Biochemist: The target is an integral membrane protein from Colletotrichum.

Target sequence: MASGQFFDPLVALRITPLVSSTCTLLFAWDQHFFLSLFNDTSELRKKSAPMLKPYFNTFFSRGVFFVLGFIAVSTSTGIANLYSQPATLRSQGNYWWYAAGAAMSAGHLLYVPAVAPHVKALADAKDDDDVNGILDKWLKANWLRMVTVDFGAWLAFGVGALSTLRM

Starting minibinder sequence: MIEKIKEFIAAAKLGKPKIAIELEIEIILEIAEELFEYLYGPDGGSEELRIVRRLRRRRRPRIRRARRELRELERQ

Here is the predicted structure of the unmutated complex.
């Protein structure tokens, strides 16, 4: 176990799910921010339409591994916190913040049935399909996932970490 | 899938985060494999499906060890 002025394993464990869920939340926001630009005006929709299918498919194939990685870290370290000095967490009122954060991080995966059909529709899209319309549907599902489970996980871990470390 | 979730829950209840993490990663990779089979077909033609299958294959010794350790702990 490292000790001294720059590393405390318990402090690192208390913070890790916050850092990881921040990455999830920021990545989800960036996805919405940048991808929505393709549909922002009638001109952008028209000019982006021919490239959108290959662009989105490349984006998804690379991005999904980052998201799954962050979800794995957030859920695992959130759970690990519940077993690392749990009496301290309960006395501070923070046990359930870490539990809620872990549950909400895993809740990201509950959106797979809502998101996957839009991804498949883009992957299978034909030249006469409205790919910008399919992207709009994906953006709506991604926004809902972000503002519910991704934000909720981040908020819960933030409350838990700030409260635990101030005491 | 259900059995893997039960094993993960058991490792978490026993307070063994290293075992729980290995099992969680396996669950996530299985979900990813099922998703990519849905999106691209099960024939293994997509790069994404090959990557996930390779990762699951490379991790099999770790998963077998984690399960063995979990079973030993449950016998106590």
């Amino acid at each position: 176990m490292a000790s001294g002025q720059f590393f405390d394993p318990l402090v690192a464990l208390r913070i890790t799910p916050l850092v990881s869920s921040t990455c999830t939340l920021l990545f989800a926001w960036d996805q919405h921010f940048f991808l929505s630009l393709f549909n922002d005006t009638s001109e952008l929709r028209k000019k982006s339409a021919p490239m959108l299918k290959p662009y989105f498919n490349t984006f998804f194939s690379r991005g999904v591994f980052f998201v799954l990685g962050f979800i794995a870290v957030s859920t695992s370290t959130g759970i690990a916190n519940l077993y690392s000095q749990p009496a301290t967490l309960r006395s501070q009122g923070n046990y359930w913040w870490y539990a809620a954060g872990a549950a909400m991080s895993a809740g990201h995966l509950l959106y797979v049935p809502a998101v996957a059909p839009h991804v498949k529709a883009l992957a299978d899209a034909k030249d006469d399909d409205d790919v910008n319309g399919i992207l709009d549907k994906w953006l709506k599902a991604n926004w809902l996932r972000m503002v519910t489970v991704d934000f909720g996980a981040w908020l819960a871990f933030g409350v838990g970490a700030l409260s635990t470390l101030r005491m | 899938m259900i059995e893997k979730i039960k094993e993960f829950i058991a490792a978490a209840k026993l307070g063994k985060p290293k075992i729980a993490i290995e099992l969680e990663i396996e669950i996530i990779l299985e979900i990813a494999e099922e998703l990519f089979e849905y999106l691209y077909g099960p024939d293994g033609g997509s790069e994404e499906l090959r990557i996930v299958r390779r990762l699951r294959r490379r991790r099999r010794p770790r998963i077998r060890r984690a399960r063995r350790e979990l079973r030993e702990l449950e016998r106590q």

Structural biologist: All structures and binding outcomes here are computed predictions, with no measurements behind them.

Biochemist: What does I21W do in the binder's second helix?

Structural biologist: It is predicted to be harmless. Isoleucine rests against target S76, whereas tryptophan lies against A72 and V73. One contact patch seems to substitute for another, so the starting design remains the parent sequence.

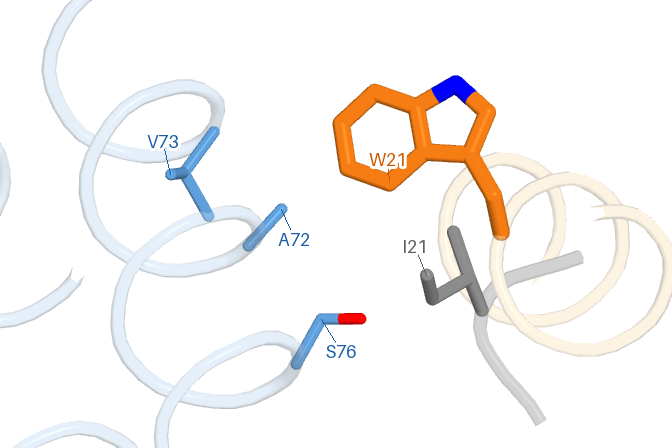
Binder mutation I21W, with the old side chain gray, the new one orange, and target A72, V73 and S76 blue. Dashes in these pictures mark polar contacts in a single prediction; only those that persist from model to model count as bonds in the text.

Biochemist: And L35F/Y40H, further along that helix?

Structural biologist: This variant is predicted to bind more weakly and is dropped. Binder L35 originally sits against target F60, which Y40 only grazes. The variant cannot be placed reliably on the target, so neither mutation can be singled out.

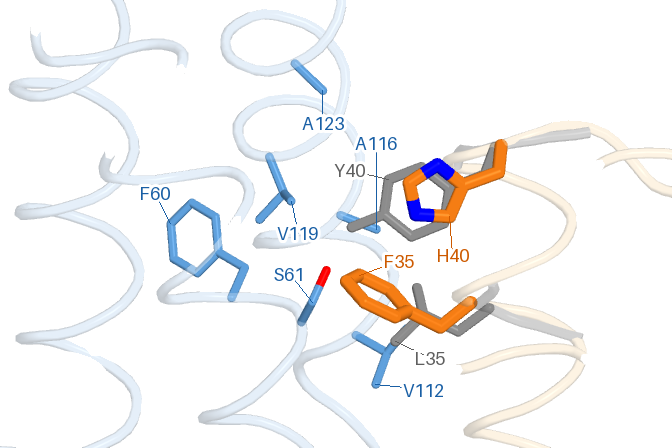
Binder mutations L35F/Y40H near target F60, S61, A116 and V119.

Biochemist: What about I28V?

Structural biologist: It is predicted to impair binding. Binder I28, midway along helix 2, meets target L68 and A72. Valine's placement is uncertain, but with one carbon fewer it may fill this nonpolar patch less well. Isoleucine stays.

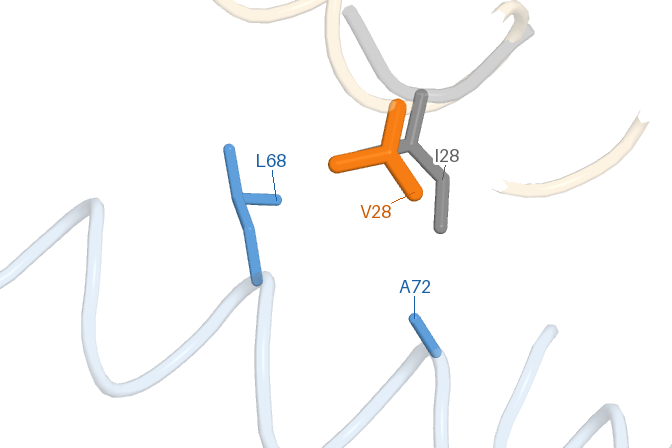
Binder mutation I28V beside target L68 and A72.

Biochemist: How does G15Y/Y38Q fare?

Structural biologist: The pair is predicted to be harmful and is discarded. Binder G15, in a loop, skims target Y83, while Y38 lies against target A116 and K120 and hydrogen-bonds to K120 through its backbone. Losing that ring could matter, but there is no dependable model of the new complex.

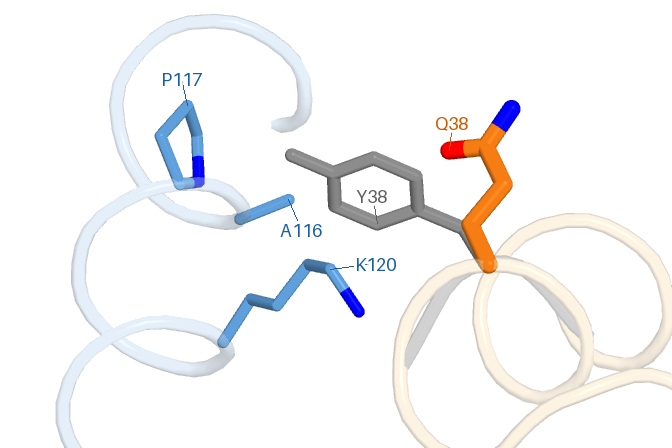
Y38Q with target A116, P117 and K120, the variant superimposed on the parent's position.

Biochemist: What happens with I21N/E24V in helix 2?

Structural biologist: Weaker binding is predicted, so the parent sequence stands. Both original residues touch target S76; binder E24 also hydrogen-bonds to it and contacts target A72 and T75. How the variant docks is unclear, and the effects of the mutations cannot be separated.

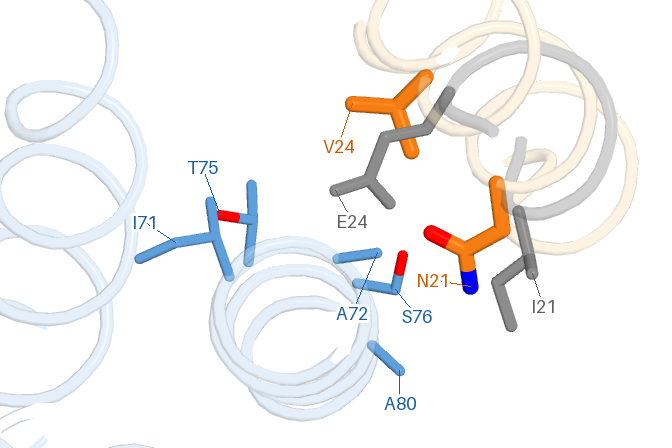
Binder mutations I21N/E24V near target A72, T75, S76 and A80.

Biochemist: And P17T/I31V, in the same helix?

Structural biologist: Together they are predicted to impair binding, and neither is kept. Binder P17 and I31 only brush target A80 and L109, respectively. Such light contacts do little to explain the result, and the variant has no trustworthy placement.

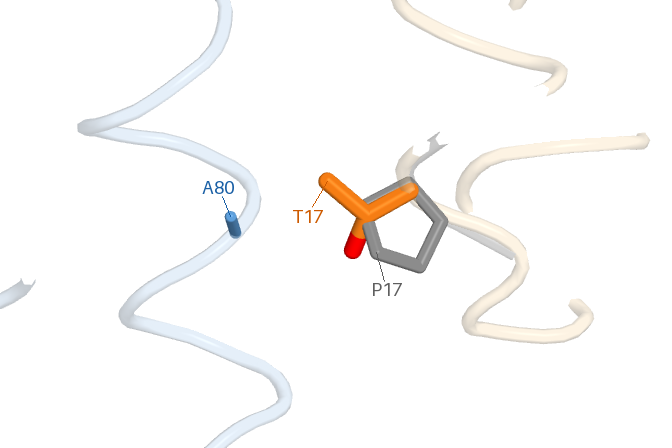
P17T beside target A80, the variant overlaid on the parent's position.

Biochemist: What does A12L/E24V do?

Structural biologist: This variant is predicted to bind much more tightly and becomes the parent sequence. In helix 1, binder L12 keeps the backbone hydrogen bond to target Y83. V24 retains only target T75, giving up A72 and the bond to S76. Meanwhile, binder I21 gains target I79 and A80, and binder I28 gains target I71, although binder E48 loses its hydrogen bond to target S61.

Removing a charge from a largely nonpolar surface may let the helix settle better. Yet E24V also appeared in the unfavorable pair with I21N, so any benefit seems to depend on the accompanying residues.

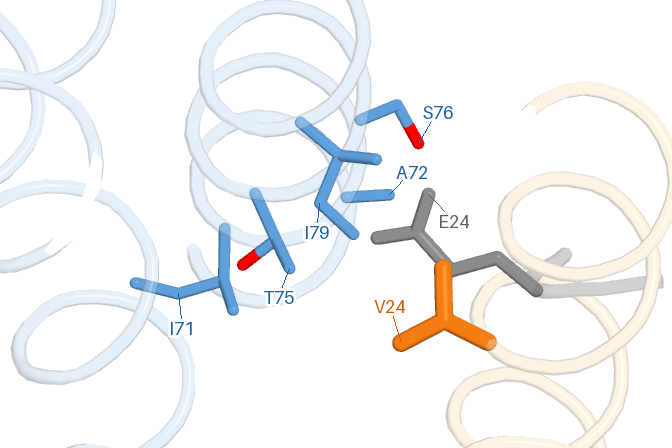
Binder mutation E24V among target I71, A72, T75, S76 and I79.

Biochemist: How about I21K/I31L?

Structural biologist: It is predicted to be very harmful and is set aside. In the parent, binder I21 covers target S76, I79 and A80, and binder I31 meets target L109. Burying lysine's charge is a plausible cost, but the new arrangement is uncertain and I31L may contribute.

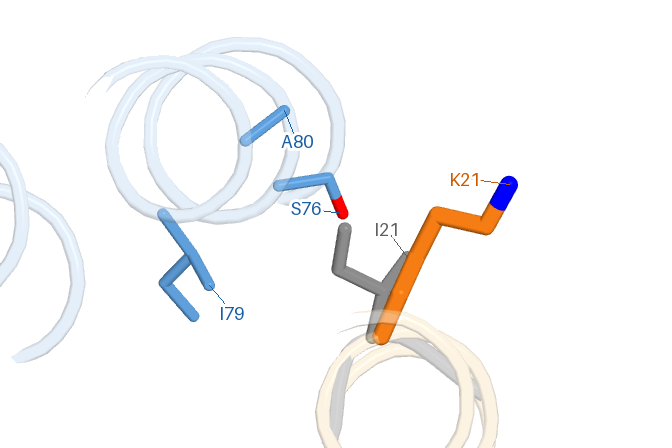
I21K with target S76, I79 and A80, the variant aligned to the parent's position.

Biochemist: And F8H/G15Q?

Structural biologist: The variant is predicted to bind more weakly. In helix 1, binder F8 presses against target I79, which histidine hardly reaches. Binder Q15 and L12 gain packing with target Y83, while contacts with target V64 and N57 disappear elsewhere. The gains may not repay the loss of a hydrophobic ring, and the parent is retained.

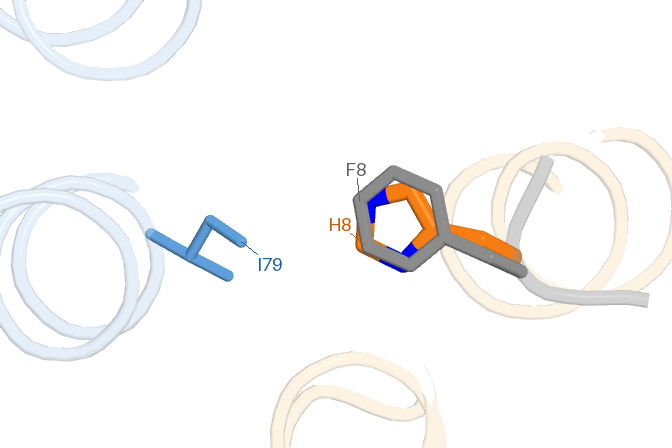
Binder mutation F8H beside target I79.

Biochemist: What comes of E48K in helix 3?

Structural biologist: The charge reversal is predicted to be harmless, but is not adopted. Either side chain lies along target S61 and F65, suggesting that the sign of the charge matters little here. Some packing elsewhere is lost at no evident cost.

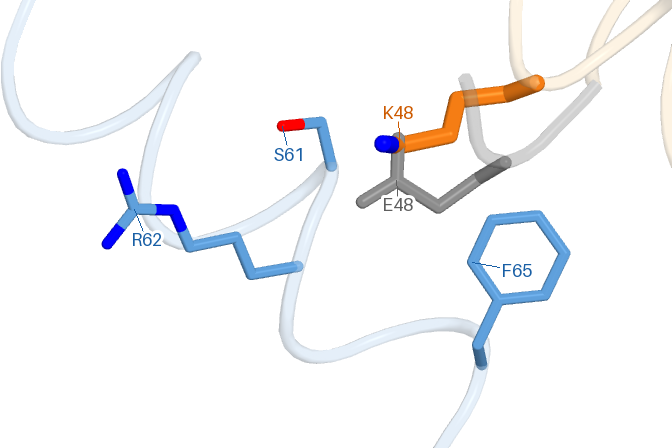
Binder mutation E48K near target S61, R62 and F65.

Biochemist: What about L39I in helix 2?

Structural biologist: It is predicted to improve binding and joins the parent sequence. Isoleucine keeps leucine's contacts with target V119 and K120 and adds F60. Binder L35 trades target V64 for A116, binder Y40 shifts its hydrogen bond from the backbone of target N57 to S61, and binder F36 leaves S61. Branching nearer the backbone may suit this hydrophobic patch.

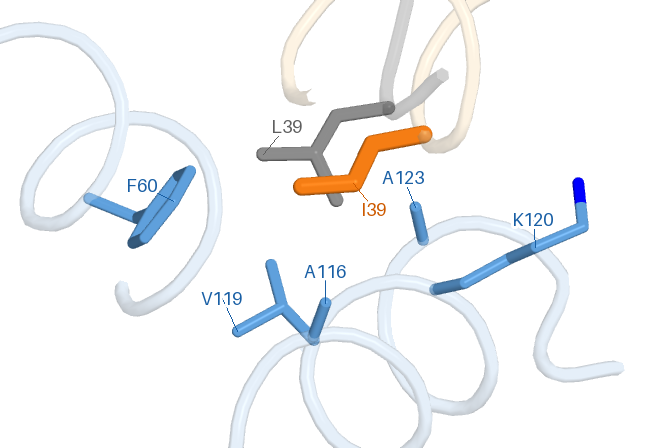
Binder mutation L39I among target F60, A116, V119, K120 and A123.

Biochemist: And next door, Y38F?

Structural biologist: Predicted binding is essentially unchanged, so tyrosine stays. Phenylalanine preserves the contacts with target A116 and K120, including the backbone hydrogen bond, and adds P117. The hydroxyl appears dispensable.

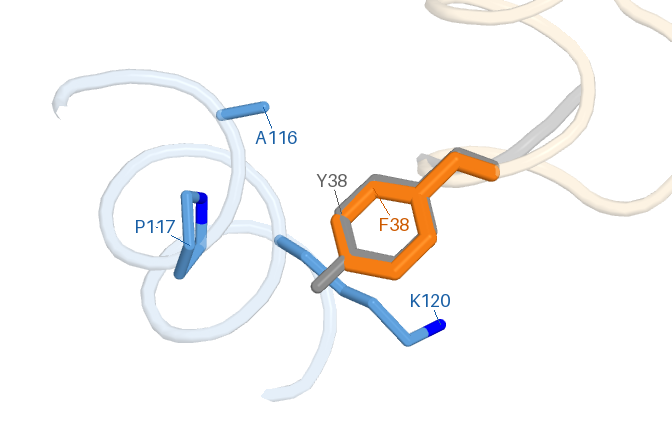
Binder mutation Y38F with target A116, P117 and K120.

Biochemist: How does I31Y/I51L fare?

Structural biologist: It is predicted to bind far more weakly and is rejected. Binder Y31 keeps target L109, hydrogen-bonds to its backbone and reaches V112. However, L51 in helix 3 loses isoleucine's contact with target F65, and binder I39 loses target K120. Either tyrosine's bulk or leucine's shape could be responsible; an added hydrogen bond guarantees nothing.

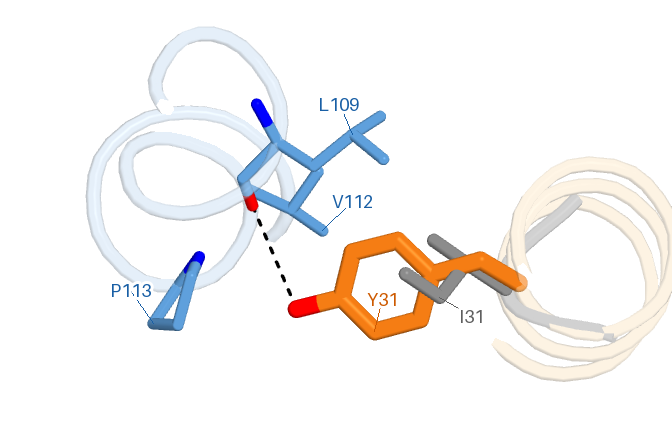
Binder mutation I31Y beside target L109, V112 and P113.

Biochemist: What does F36V/E48Y do?

Structural biologist: The combination is predicted to be neutral and is not carried forward. Shrinking binder F36 gives up target V64 but keeps F65, while binder Y48 leaves target S61 and spreads across R62, F65 and F66. With other contacts shifting too, gains and losses may cancel.

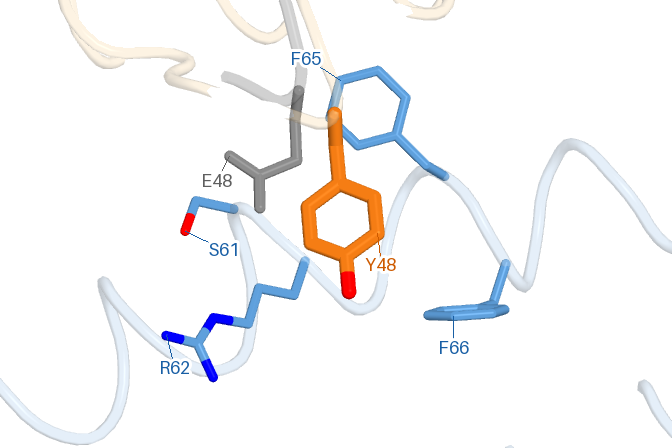
E48Y with target S61, R62, F65 and F66, the parent overlaid on the variant's position.

Biochemist: And P17I/I25Q in helix 2?

Structural biologist: These mutations are predicted to impair binding, so both are left behind. Binder P17 now rests on target Y83, and isoleucine extends that to I79 and A80. Binder Q25 hydrogen-bonds to target S76, which I25 only grazes. Binder I21 does lose target I79, but the contacts offer no clear explanation.

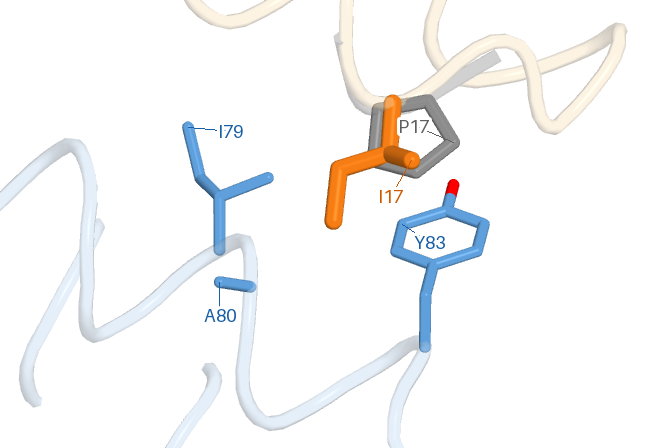
Binder mutation P17I near target I79, A80 and Y83.

Biochemist: What happens with Y38E?

Structural biologist: It is predicted to impair binding severely, and tyrosine is kept. The backbone hydrogen bond to target K120 survives, but packing against A116 and K120 vanishes. Although glutamate might seem a natural partner for lysine, this result and Y38F suggest that the ring's broad surface is what counts.

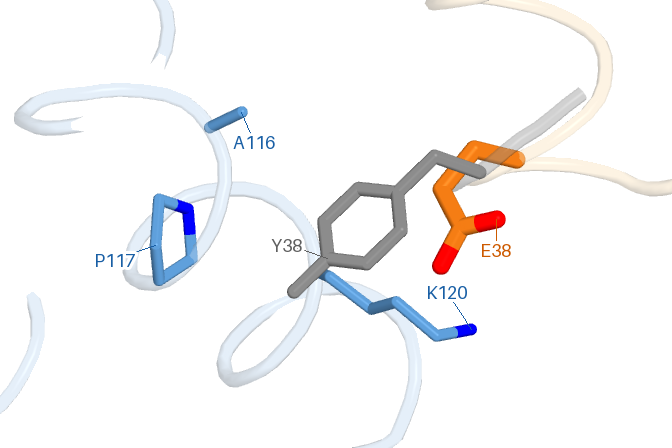
Binder mutation Y38E beside target A116, P117 and K120.

Biochemist: How about K4L/E48N?

Structural biologist: The pair is predicted to be helpful and enters the parent sequence. Binder position 4, in helix 1, has no lasting target contact either way. N48 keeps glutamate's contacts with target S61 and F65 and adds a hydrogen bond to the S61 backbone, something an amide can donate. Elsewhere, binder I28 trades target L68 for L109, binder F36 replaces L35 against target F60, and binder I39 loses target K120. The new bond is a plausible cause, but K4L cannot be excluded.

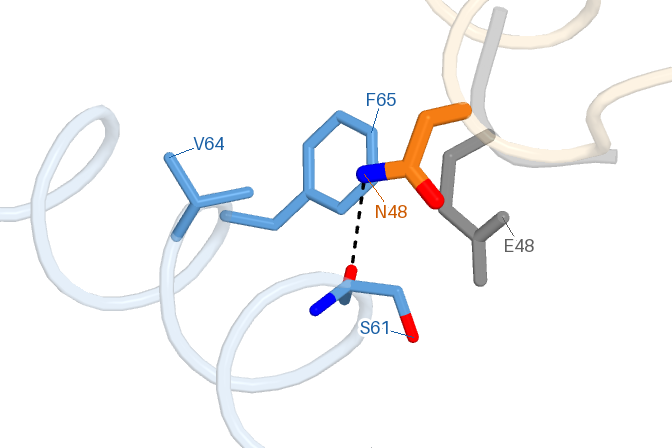
Binder mutation E48N with target S61, V64 and F65.

Biochemist: And the reversion L12A?

Structural biologist: It is predicted to be harmless, though the parent keeps leucine. Alanine loses the packing against target Y83 but preserves the backbone hydrogen bond. This suggests that E24V supplied most of the earlier A12L/E24V gain, although the surrounding sequence has since changed.

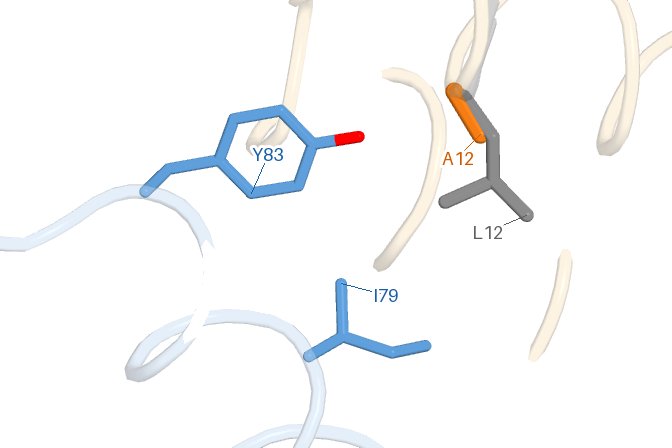
Binder mutation L12A near target I79 and Y83.

Biochemist: Which design comes out best overall?

Structural biologist: The one carrying K4L/A12L/E24V/L39I/E48N. It is predicted to bind much more tightly than the starting design, with a confidently modelled interface.

Final sequence: MIELIKEFIAALKLGKPKIAIELVIEIILEIAEELFEYIYGPDGGSENLRIVRRLRRRRRPRIRRARRELRELERQ

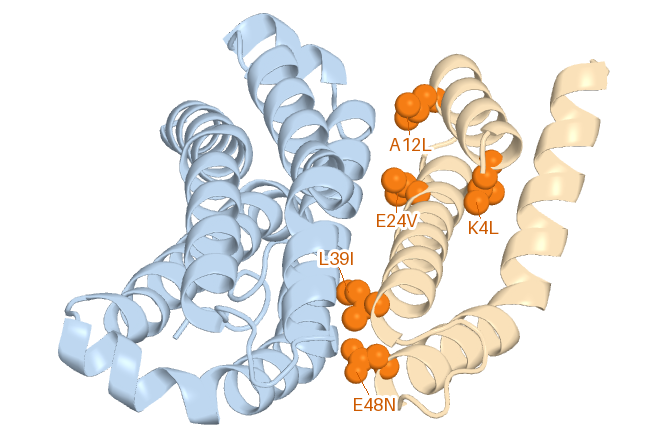
The final complex, with the target pale blue, the binder pale orange and side chains that differ from the start as orange spheres.

Biochemist: So what does this target want from a binder?

Structural biologist: The predictions favor a mostly hydrophobic face on helix 2. Binder I21 and V24 cover target T75, S76, I79 and A80, while binder I28 and I31 meet target L109. Further along, binder L35, F36 and I39 cover target F60, V64, F65, A116 and V119. Isoleucine is preferred to valine at binder position 28 and to leucine at 39, and position 38 favors an aromatic ring against target A116, P117 and K120.

The flanking helices add binder F8 against target I79, a backbone bond from position 12 to target Y83, and binder I51 and V52 against target F65. Binder position 48 tolerates varied side chains, with asparagine in the best design.

The clearest thing to avoid is glutamate at binder position 38. Paired mutations also caution, less directly, against lysine or asparagine at 21, glutamate at 24, histidine at 8, and replacing I31 or I51. Overall, the predictions favor well-fitted nonpolar packing, and extra hydrogen bonds do not reliably make up for losing it.